# Nanobody substitutions at a phenylalanine-centered site on 7,8-dihydroneopterin aldolase

A phenylalanine projects from a helix of the target, 7,8-dihydroneopterin aldolase, and meets the framework and all three complementarity-determining regions (CDRs) of the starting nanobody. All structures and effects on binding described here come from computation, not measurement.

Target sequence: MTSPIAHSDRVLIRNLQLDVLIGVYDFERLAPQRVIFEVDLHTDCRPAGLSDNVVDAVNYAQVTDVITKISVASEYQLLEALAEDVATQVLAQFSTVSCIDITIHKPDIMPNDVKVAIAISRTRAAQY

Starting nanobody: QVQLQESGGGLVQAGGSLRLSCAASAAVSPFFPYGWYRQAPGKERAAAAAATGGGRIYAADSVKGRFTISRDNAKNTVYLQMNSLKPEDTAVYYCAASSDARGEMKYWGQGTQVTVSS

In silico complex, binder last:
């Protein structure tokens, strides 16, 4: 049996490009700008792998739709706030996802090929 | 302390063109946004056109396709080319530049009047 720390199953969403109202400047409210999501959904993939039944898998198309609907409707100033909202909603709606890692890139903001992004990780909170 | 000075305003007939210039007293960081704001009579000052350090351009819907913003870093100068001018473009135009990417344009020019007659 492998250590949980050494190995972790994930469902990956890559290169999810969305046009989002985001940013702290008043002129950033004039038009959406492109952001890019990279998402890791931590889940045990073995039940789906053994059953070959879609009901045992994380529905990554539904996750993508949730992320899209949240992001397109949002007007956050900060990428951190958008990421936090996405993390909260995905963990609430997809019970077999134990942890979500979210990276949001803002690819068009900096000169000289400078890359900026934020990355968060959120684990399902225990009930109190 | 950076000082910004606009020039190129004036009176123009509808359908005409003007080019505004904004000279900076010192180099402004290329990492922060810059833009042109305008304040029409009785209205709040609002962005007309702005650009990020990376070159992403924003324009108010009312000026899209007619106004072009550009920058010459060697001359520390920002430009606004205004074509197909309309009477509703009448305003004081301000050059602005940021210093910290925290949502505030820190440096502002004194403004230049643009008046478009019908």
């Amino acid at each position: 049996m492998t250590s949980p720390i050494a190995h972790s199953d994930r469902v990956l969403i890559r290169n999810l490009q969305l046009d989002v109202l985001i940013g702290v400047y008043d002129f950033e409210r004039l038009a959406p700008q492109r952001v890019i999501f990279e998402v890791d959904l931590h889940t045990d993939c073995r039940p789906a792998g053994l059953s070959d039944n879609v009901v045992d898998a994380v529905n990554y198309a539904q996750v993508t739709d949730v992320i899209t609907k949240i992001s397109v409707a949002s007007e956050y100033q900060l990428l951190e706030a958008l990421a936090e909202d996405v993390a909260t909603q995905v963990l609430a709606q997809f019970s077999t996802v134990s942890c979500i890692d979210i990276t949001i890139h803002k690819p068009d903001i900096m000169p000289n090929d400078v890359k900026v992004a934020i990355a968060i990780s959120r684990t399902r909170a225990a009930q109190y | 302390q950076v000082q910004l000075q606009e020039s190129g305003g004036g009176l123009v007939q509808a359908g005409g063109s003007l080019r505004l210039s904004c000279a900076a007293s010192a180099a402004v960081s290329p990492f922060f946004p810059y833009g042109w704001y305008r304040q029409a009579p009785g209205k709040e000052r609002a962005a007309a056109a702005a650009a990020t350090g990376g070159g992403r351009i924003y324009a108010a819907d009312s000026v899209k396709g007619r106004f072009t913003i550009s920058r010459d870093n060697a001359k520390n100068t920002v430009y606004l080319q205004m074509n197909s001018l309309k009477p509703e473009d009448t305003a004081v135009y301000y050059c602005a530049a940021s210093s910290d990417a925290r949502g505030e344009m820190k440096y502002w020019g004194q403004g230049t009047q643009v008046t478009v007659s019908s």

Numbering is sequential along each chain and follows no antibody scheme. The phenylalanine, target Phe27, contacts binder Pro33, Ala47, Ala50, Tyr58 and Met105. Beside it, target Tyr25 and Asp26 hydrogen-bond to binder Ser98 and Tyr37, respectively, while the target loop from Asp108 to Asn112 faces CDR1 and CDR2. Each mutant is built on and compared with the incumbent, the best design so far.

## T52L and G53L

The CDR2 pair T52L and G53L is computed to be strongly unfavorable. In the incumbent, Thr52 hydrogen-bonds to the backbone of target Asp108 and rests against Ile109, while binder Gly53 grazes the same loop. The mutant cannot be placed reliably, so its contacts are unknown. Leucines remove the hydroxyl and add bulk, which may prevent a close approach.

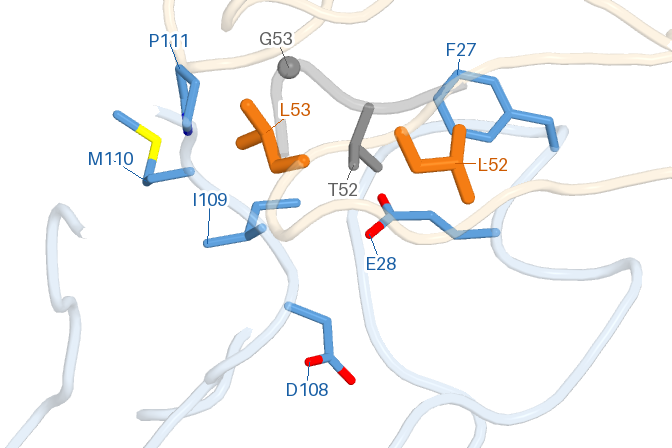
T52L and G53L, overlaid on the earlier pose near target Asp108 to Pro111, with old side chains gray, new ones orange and target residues blue. Only one of the repeated predictions is pictured each time, with dashes for its possible hydrogen bonds; some don't hold up in repeat predictions, and the text doesn't count them.

## F32V and Y58F

Together, F32V and Y58F are expected to help, and the mutant becomes the incumbent. In CDR2, Phe58 keeps the tyrosine's packing against target Phe27, Glu28 and Ala31 and replaces its hydrogen bond to Gln33 with packing, so the hydroxyl appears dispensable. CDR1 position 32 has no stable target contact before or after. Neither substitution can be credited alone.

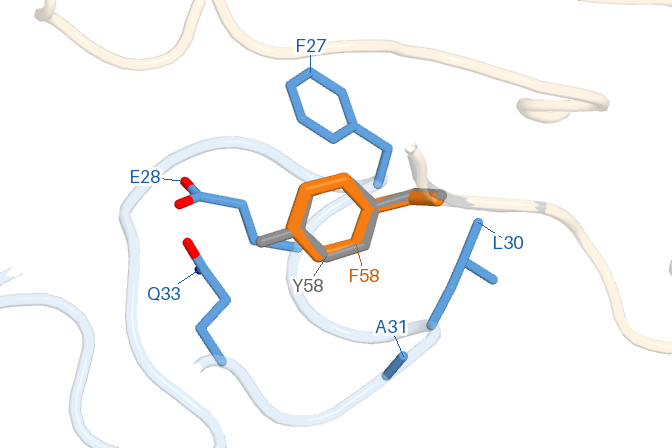
Y58F among target Phe27, Glu28, Leu30, Ala31 and Gln33.

## P33E and R102K

Combining P33E with R102K is expected to hurt badly. Glu33 in CDR1 lies against target Tyr25 and Phe27, as proline does, and Lys102 in CDR3 only skims target Val24 and Tyr25, like arginine. These unchanged contacts do not explain the result, although burying a carboxylate against aromatic rings could be costly.

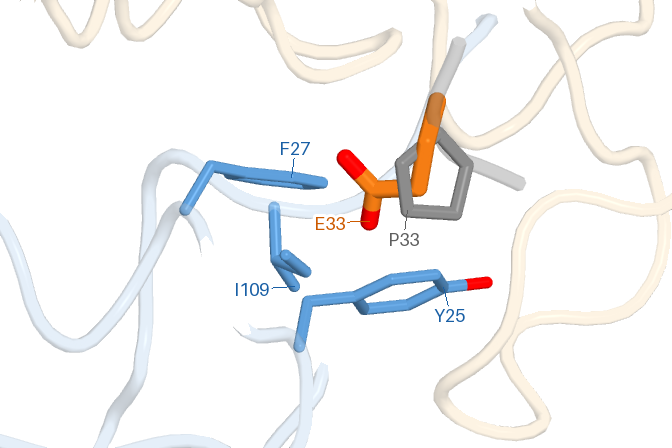
P33E beside target Tyr25, Phe27 and Ile109.

## F58N and G103F

F58N with G103F is computed to be highly unfavorable. The incumbent's Phe58 covers target Phe27, Glu28, Ala31 and Gln33, and its CDR3 Gly103 lightly touches target Val24 and Tyr25. No dependable pose emerges for the mutant. Losing one ring may strip away packing, and adding the other may crowd CDR3.

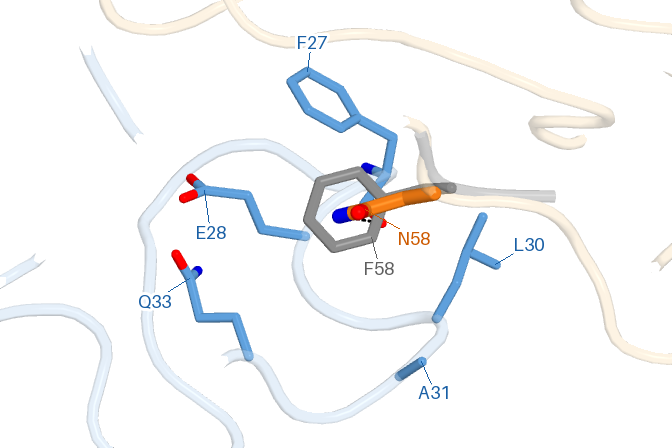
F58N with target Phe27, Glu28, Ala31 and Gln33.

## P30Y

The CDR1 substitution P30Y is expected to hurt. Pro30 scarcely reaches target Pro111, whereas Tyr30 packs against it and hydrogen-bonds to target Asn112. Binder Phe58 also gains contact with target Leu30. The added contacts do not account for the loss; a large ring may simply suit this loop poorly.

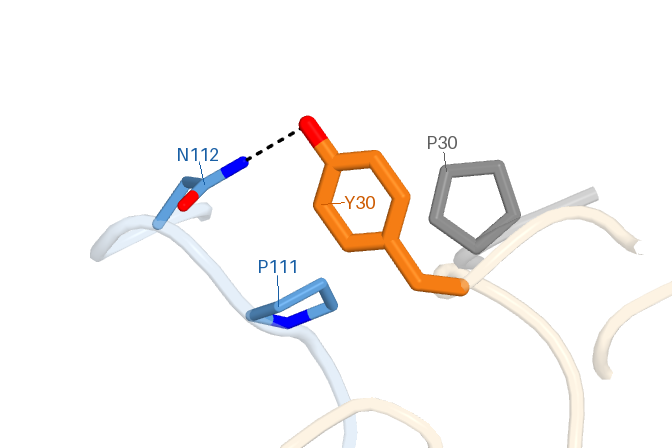
P30Y next to target Pro111 and Asn112.

## F31L and G103L

A mutant carrying F31L and G103L is computed to be unfavorable. In CDR1, Leu31 retains target Pro111 but gives up Met110. Leu103 now presses on target Val24 and Tyr25, and binder Phe58 reaches target Leu30. However, Tyr25 loses its backbone hydrogen bond from binder Asp100 and its packing with binder Met105, suggesting that a side chain at 103 displaces its CDR3 neighbors.

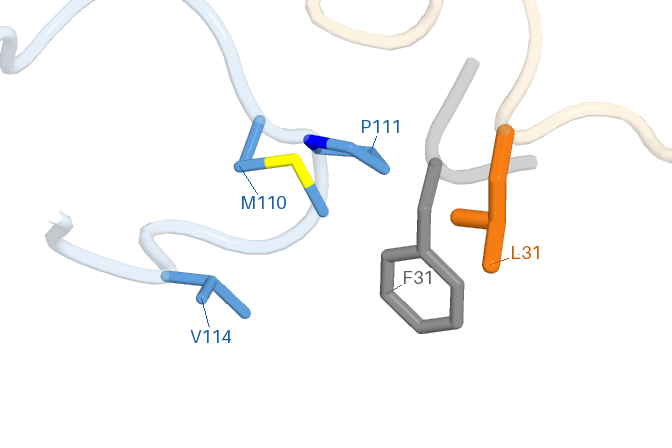
F31L near target Met110, Pro111 and Val114.

## P33M and S98W

P33M and S98W are jointly expected to hurt severely. Met33 keeps proline's contacts with target Tyr25 and Phe27. Trp98 in CDR3 meets both rings but lacks serine's hydrogen bond to Tyr25. Binder Tyr37 gains contact with Phe27, while binder Met105 loses Tyr25. The enlarged side chains may compete for the same space.

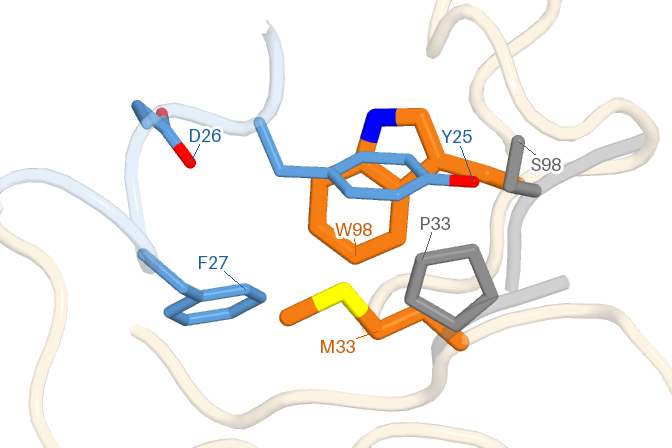
P33M and S98W with target Tyr25, Asp26 and Phe27.

## T52S and S98T

The pair T52S and S98T is computed to be unfavorable. Ser52 preserves the hydrogen bond to the target Asp108 backbone and the contact with Ile109. Thr98 still touches target Tyr25 but no longer hydrogen-bonds to it, and binder Met105 loses that ring too. Threonine's extra methyl group may disturb the fit, though a cost at position 52 cannot be excluded.

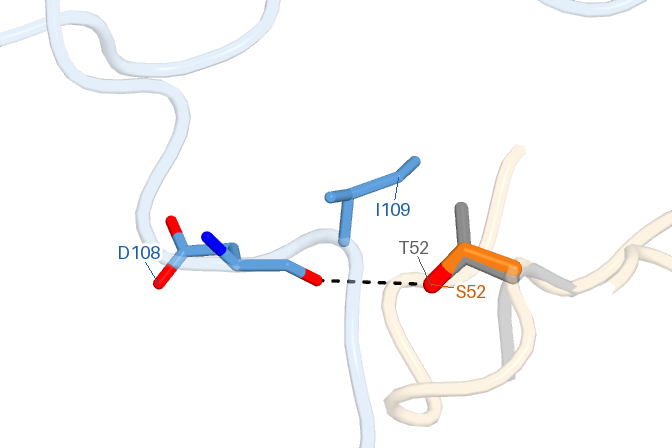
T52S beside target Asp108 and Ile109.

## P33G and R102P

P33G with R102P is computed to be favorable, and both are carried forward. Gly33 largely withdraws from target Tyr25 and Phe27, and Pro102 only brushes Tyr25. Binder Val32 now packs against target Tyr25, Ile109 and Met110, while binder Phe31 loses its packing on Met110 and Pro111, and binder Ser98 its hydrogen bond to Tyr25. Glycine may let CDR1 turn Val32 toward the target, and proline may stiffen CDR3, but their effects are not separated.

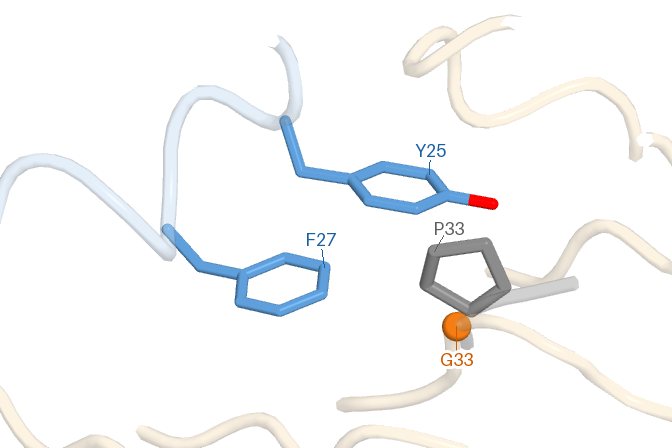
P33G next to target Tyr25 and Phe27.

## S29R and F31N

In CDR1, S29R and F31N together are expected to hurt. Ser29 has marginal contact with target Pro111 and Asn112, and Arg29 has no persistent contact. Position 31 stays at the fringe of Pro111. Binder Gly54 loses a backbone hydrogen bond with target Met110, so the cost may be indirect.

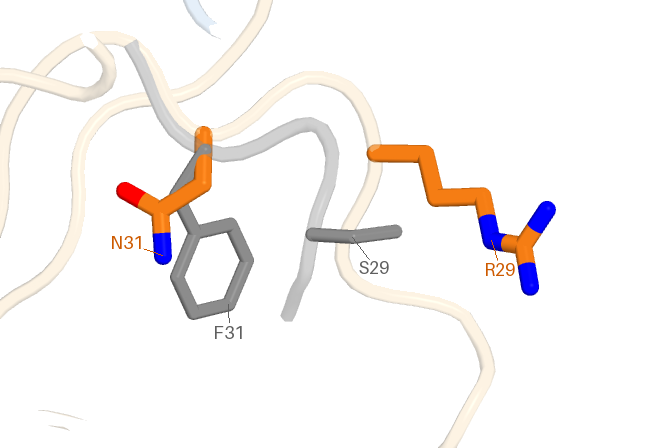
S29R and F31N, with no target residue near enough to draw.

## P30D

P30D is expected to help, and this mutant becomes the incumbent. Where proline only grazes target Pro111, Asp30 hydrogen-bonds to target Asn112. Binder Ser98 regains its hydrogen bond to target Tyr25, and binder Pro102 settles against target Val24 and Leu78. Because Tyr30 also bonds to Asn112, that bond alone is an unlikely explanation; a short polar side chain may allow better seating overall.

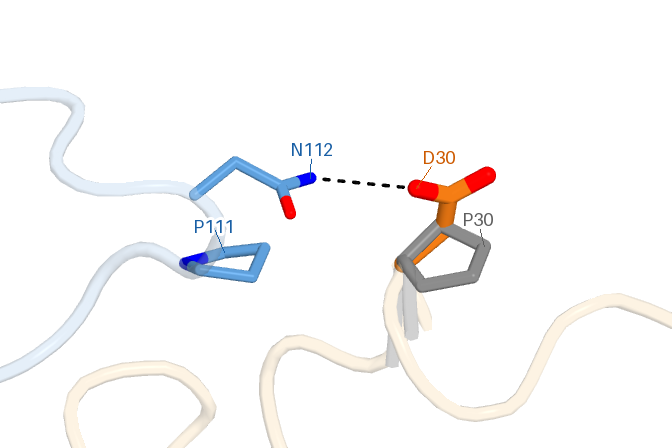
P30D with target Pro111 and Asn112.

## F58L

On its own, F58L is computed to be unfavorable. Phe58 spans target Phe27, Glu28, Leu30, Ala31 and Gln33, whereas leucine misses Glu28 and Leu30. Binder Ala47 shifts from Phe27 to Leu30, binder Thr52 loses Phe27, and binder Val32 loses target Met110. Binder Arg56 gains a salt bridge to target Asp19 and packing against Asp108, evidently without compensating. The broad ring seems to matter beyond hydrophobicity alone.

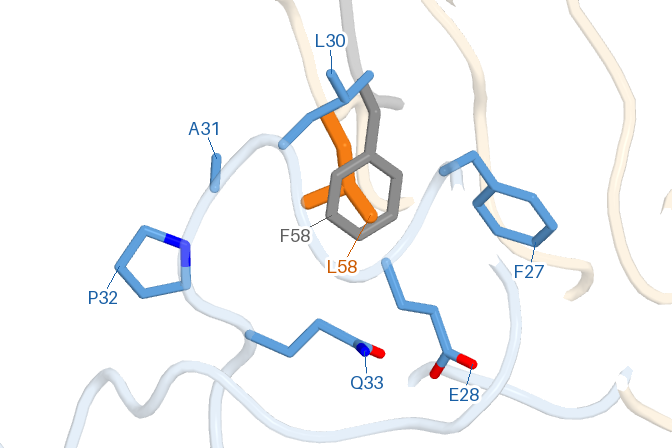
F58L among target Phe27, Glu28, Leu30, Ala31 and Gln33.

## G33M and A59P

Introducing G33M and A59P is expected to hurt greatly. Unlike glycine, Met33 packs against target Tyr25 and Glu28, while Pro59 in CDR2 drops alanine's faint contact with target Leu30. Binder Thr52 and Phe58 lose target Phe27 and Leu30, respectively. Bulk at 33 may push the surfaces out of register, although proline could also distort CDR2.

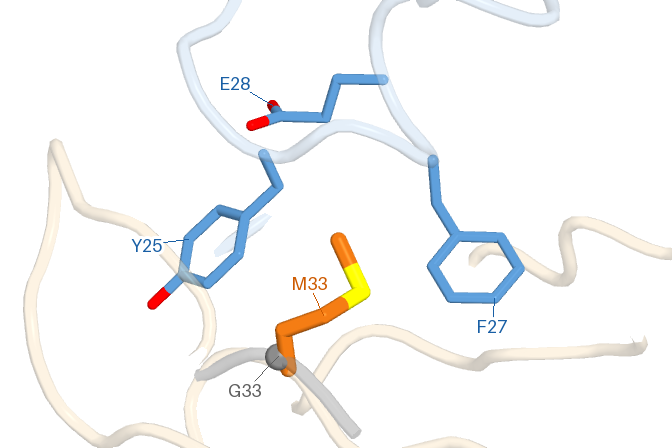
G33M near target Tyr25, Phe27 and Glu28.

## G103F

G103F alone is computed to be strongly unfavorable. In the incumbent, Gly103 makes a backbone-to-backbone hydrogen bond with target Tyr25; Phe103 instead packs against Tyr25 and Phe27. Binder Val32 loses target Ile109 and Met110, and binder Gly54 loses its backbone bond with target Asp108. Glycine probably permits a close fit that larger residues obstruct, consistent with the earlier mutants at 103.

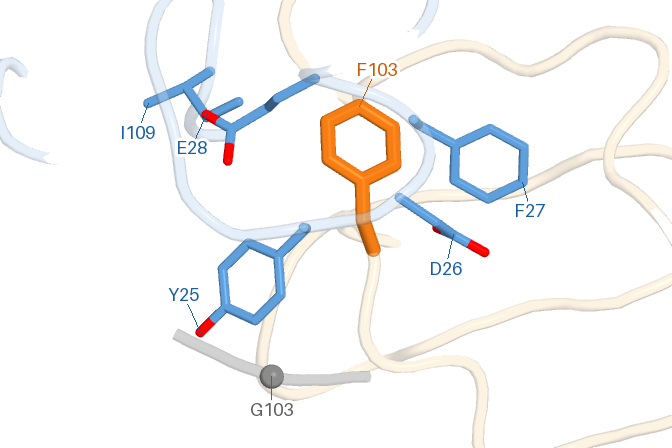
G103F near target Tyr25, Phe27 and Ile109, with the old binder overlaid on the new pose.

## F58K and A59I

The neighboring substitutions F58K and A59I are expected to hurt substantially. Of the ring's packing partners, Lys58 keeps only target Phe27, adding a hydrogen bond to the Ala31 backbone. Ile59, like alanine, hardly reaches target Leu30. Binder Arg56 gains a salt bridge to target Asp108, but the new polar contacts appear to be a poor exchange for aromatic packing.

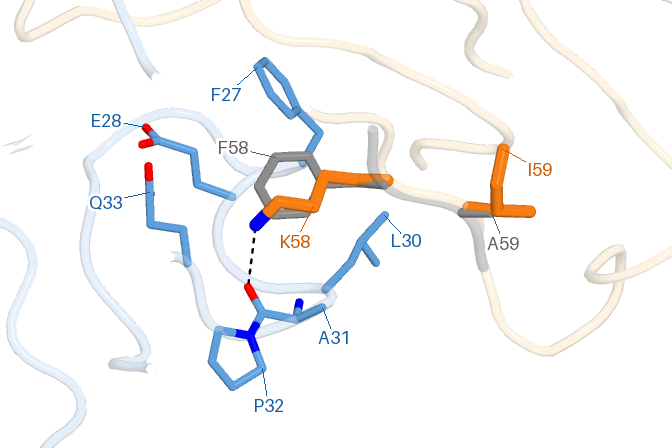
F58K and A59I with target Phe27, Leu30, Ala31 and Gln33.

## A101F and P102D

In CDR3, A101F with P102D is computed to be unfavorable. Ala101 only skims target Met110, whereas Phe101 packs against target Ile109. Asp102 gives up proline's packing on target Val24 and Leu78, a nonpolar patch that probably suits a carboxylate poorly. Target Tyr25 also loses contact with binder Val32 and its backbone bond with Gly103, and target Phe27 loses binder Thr52.

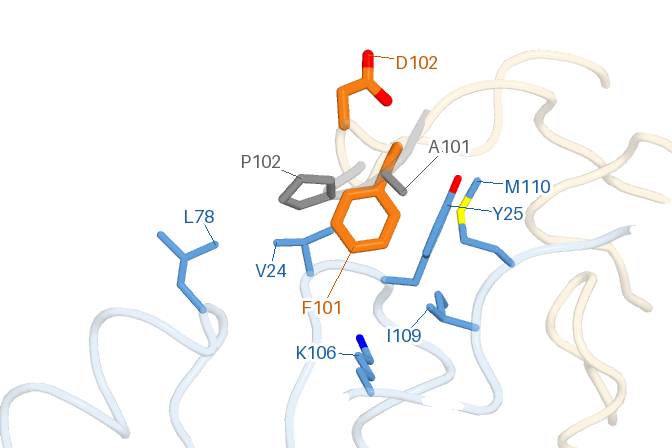
A101F and P102D near target Val24, Tyr25, Leu78 and Ile109.

## D30S and S99T

D30S with S99T is computed to be roughly neutral, and the incumbent stays. Ser30 lacks aspartate's hydrogen bond to target Asn112 and only brushes Pro111. CDR3 position 99 remains marginal to target Tyr25. Unless the substitutions offset each other, the Asn112 bond is not essential.

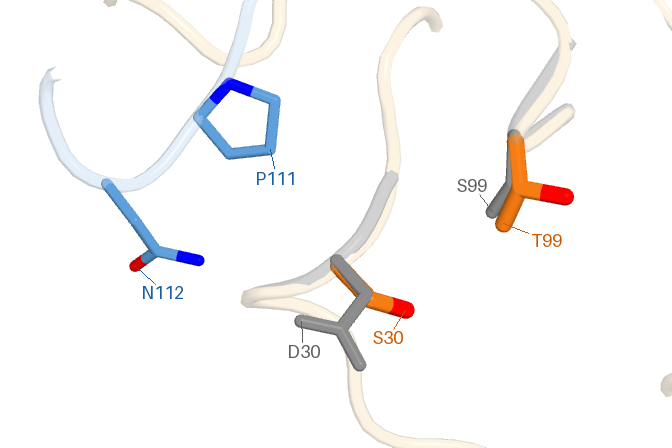
D30S and S99T, shown with target Pro111 and Asn112.

## G55F and S99A

G55F and S99A together are expected to make little difference, and neither is kept. Before and after, CDR2 position 55 only grazes target Asp108, as position 99 does target Tyr25. Binder Gly54 loses its backbone bond with target Ile109 at no evident net cost. Both positions may be peripheral enough to tolerate change.

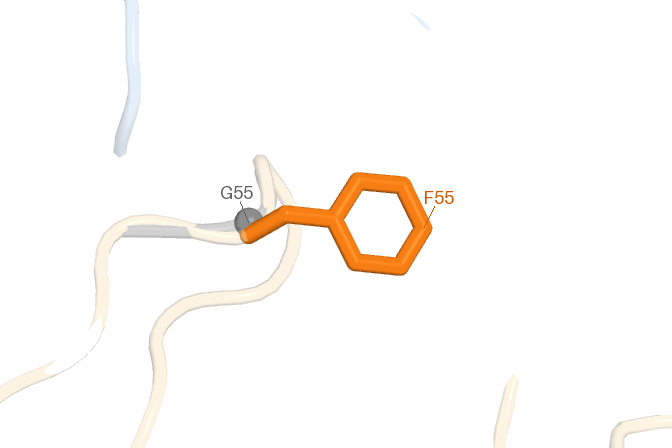
G55F, with no target residue close enough to show.

## The final design and the preferences of the site

The best design carries P30D, F32V, P33G, Y58F and R102P. It is computed to be far more favorable than the starting nanobody, and its interface is predicted with confidence.

Final nanobody: QVQLQESGGGLVQAGGSLRLSCAASAAVSDFVGYGWYRQAPGKERAAAAAATGGGRIFAADSVKGRFTISRDNAKNTVYLQMNSLKPEDTAVYYCAASSDAPGEMKYWGQGTQVTVSS

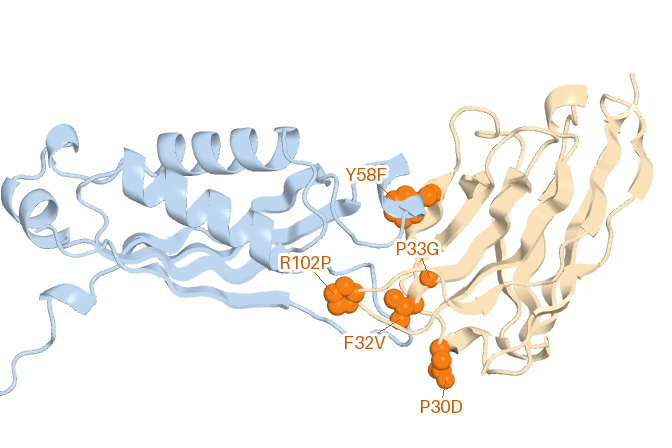
The whole final complex, with the target pale blue, the binder pale orange and side chains that differ from the start as orange spheres.

The predictions favor an aromatic ring at binder position 58, where phenylalanine covers target Phe27 and its neighbors. Leucine is computed to be a poorer fit, and the mutants containing asparagine or lysine fare much worse. Binder Ala47, Ala50, Thr52 and Met105 complete the packing around Phe27, and binder Tyr37 bonds to target Asp26; of these binder residues, only Thr52 is varied here.

Around target Tyr25, the favored binder residues are small: glycine at 33 and 103, and serine at 98 for its hydrogen bond. Only the preference at 103 is isolated by a single substitution. Compact nonpolar side chains fill in nearby, with binder Val32 bridging target Tyr25, Ile109 and Met110, and binder Pro102 covering target Val24 and Leu78. Along the target loop from Asp108 to Asn112, the predictions favor hydrogen bonds to the backbone from binder Thr52, Gly53 and Gly54, with a short polar residue such as aspartate or serine at binder position 30.

The predictions argue against bulk at binder positions 33, 98 and 103 or across 52 and 53, and against carboxylates facing the target's aromatic and aliphatic patches. An added hydrogen bond, salt bridge or ring is not expected to help when it comes at the cost of the close fit around target Tyr25 and Phe27.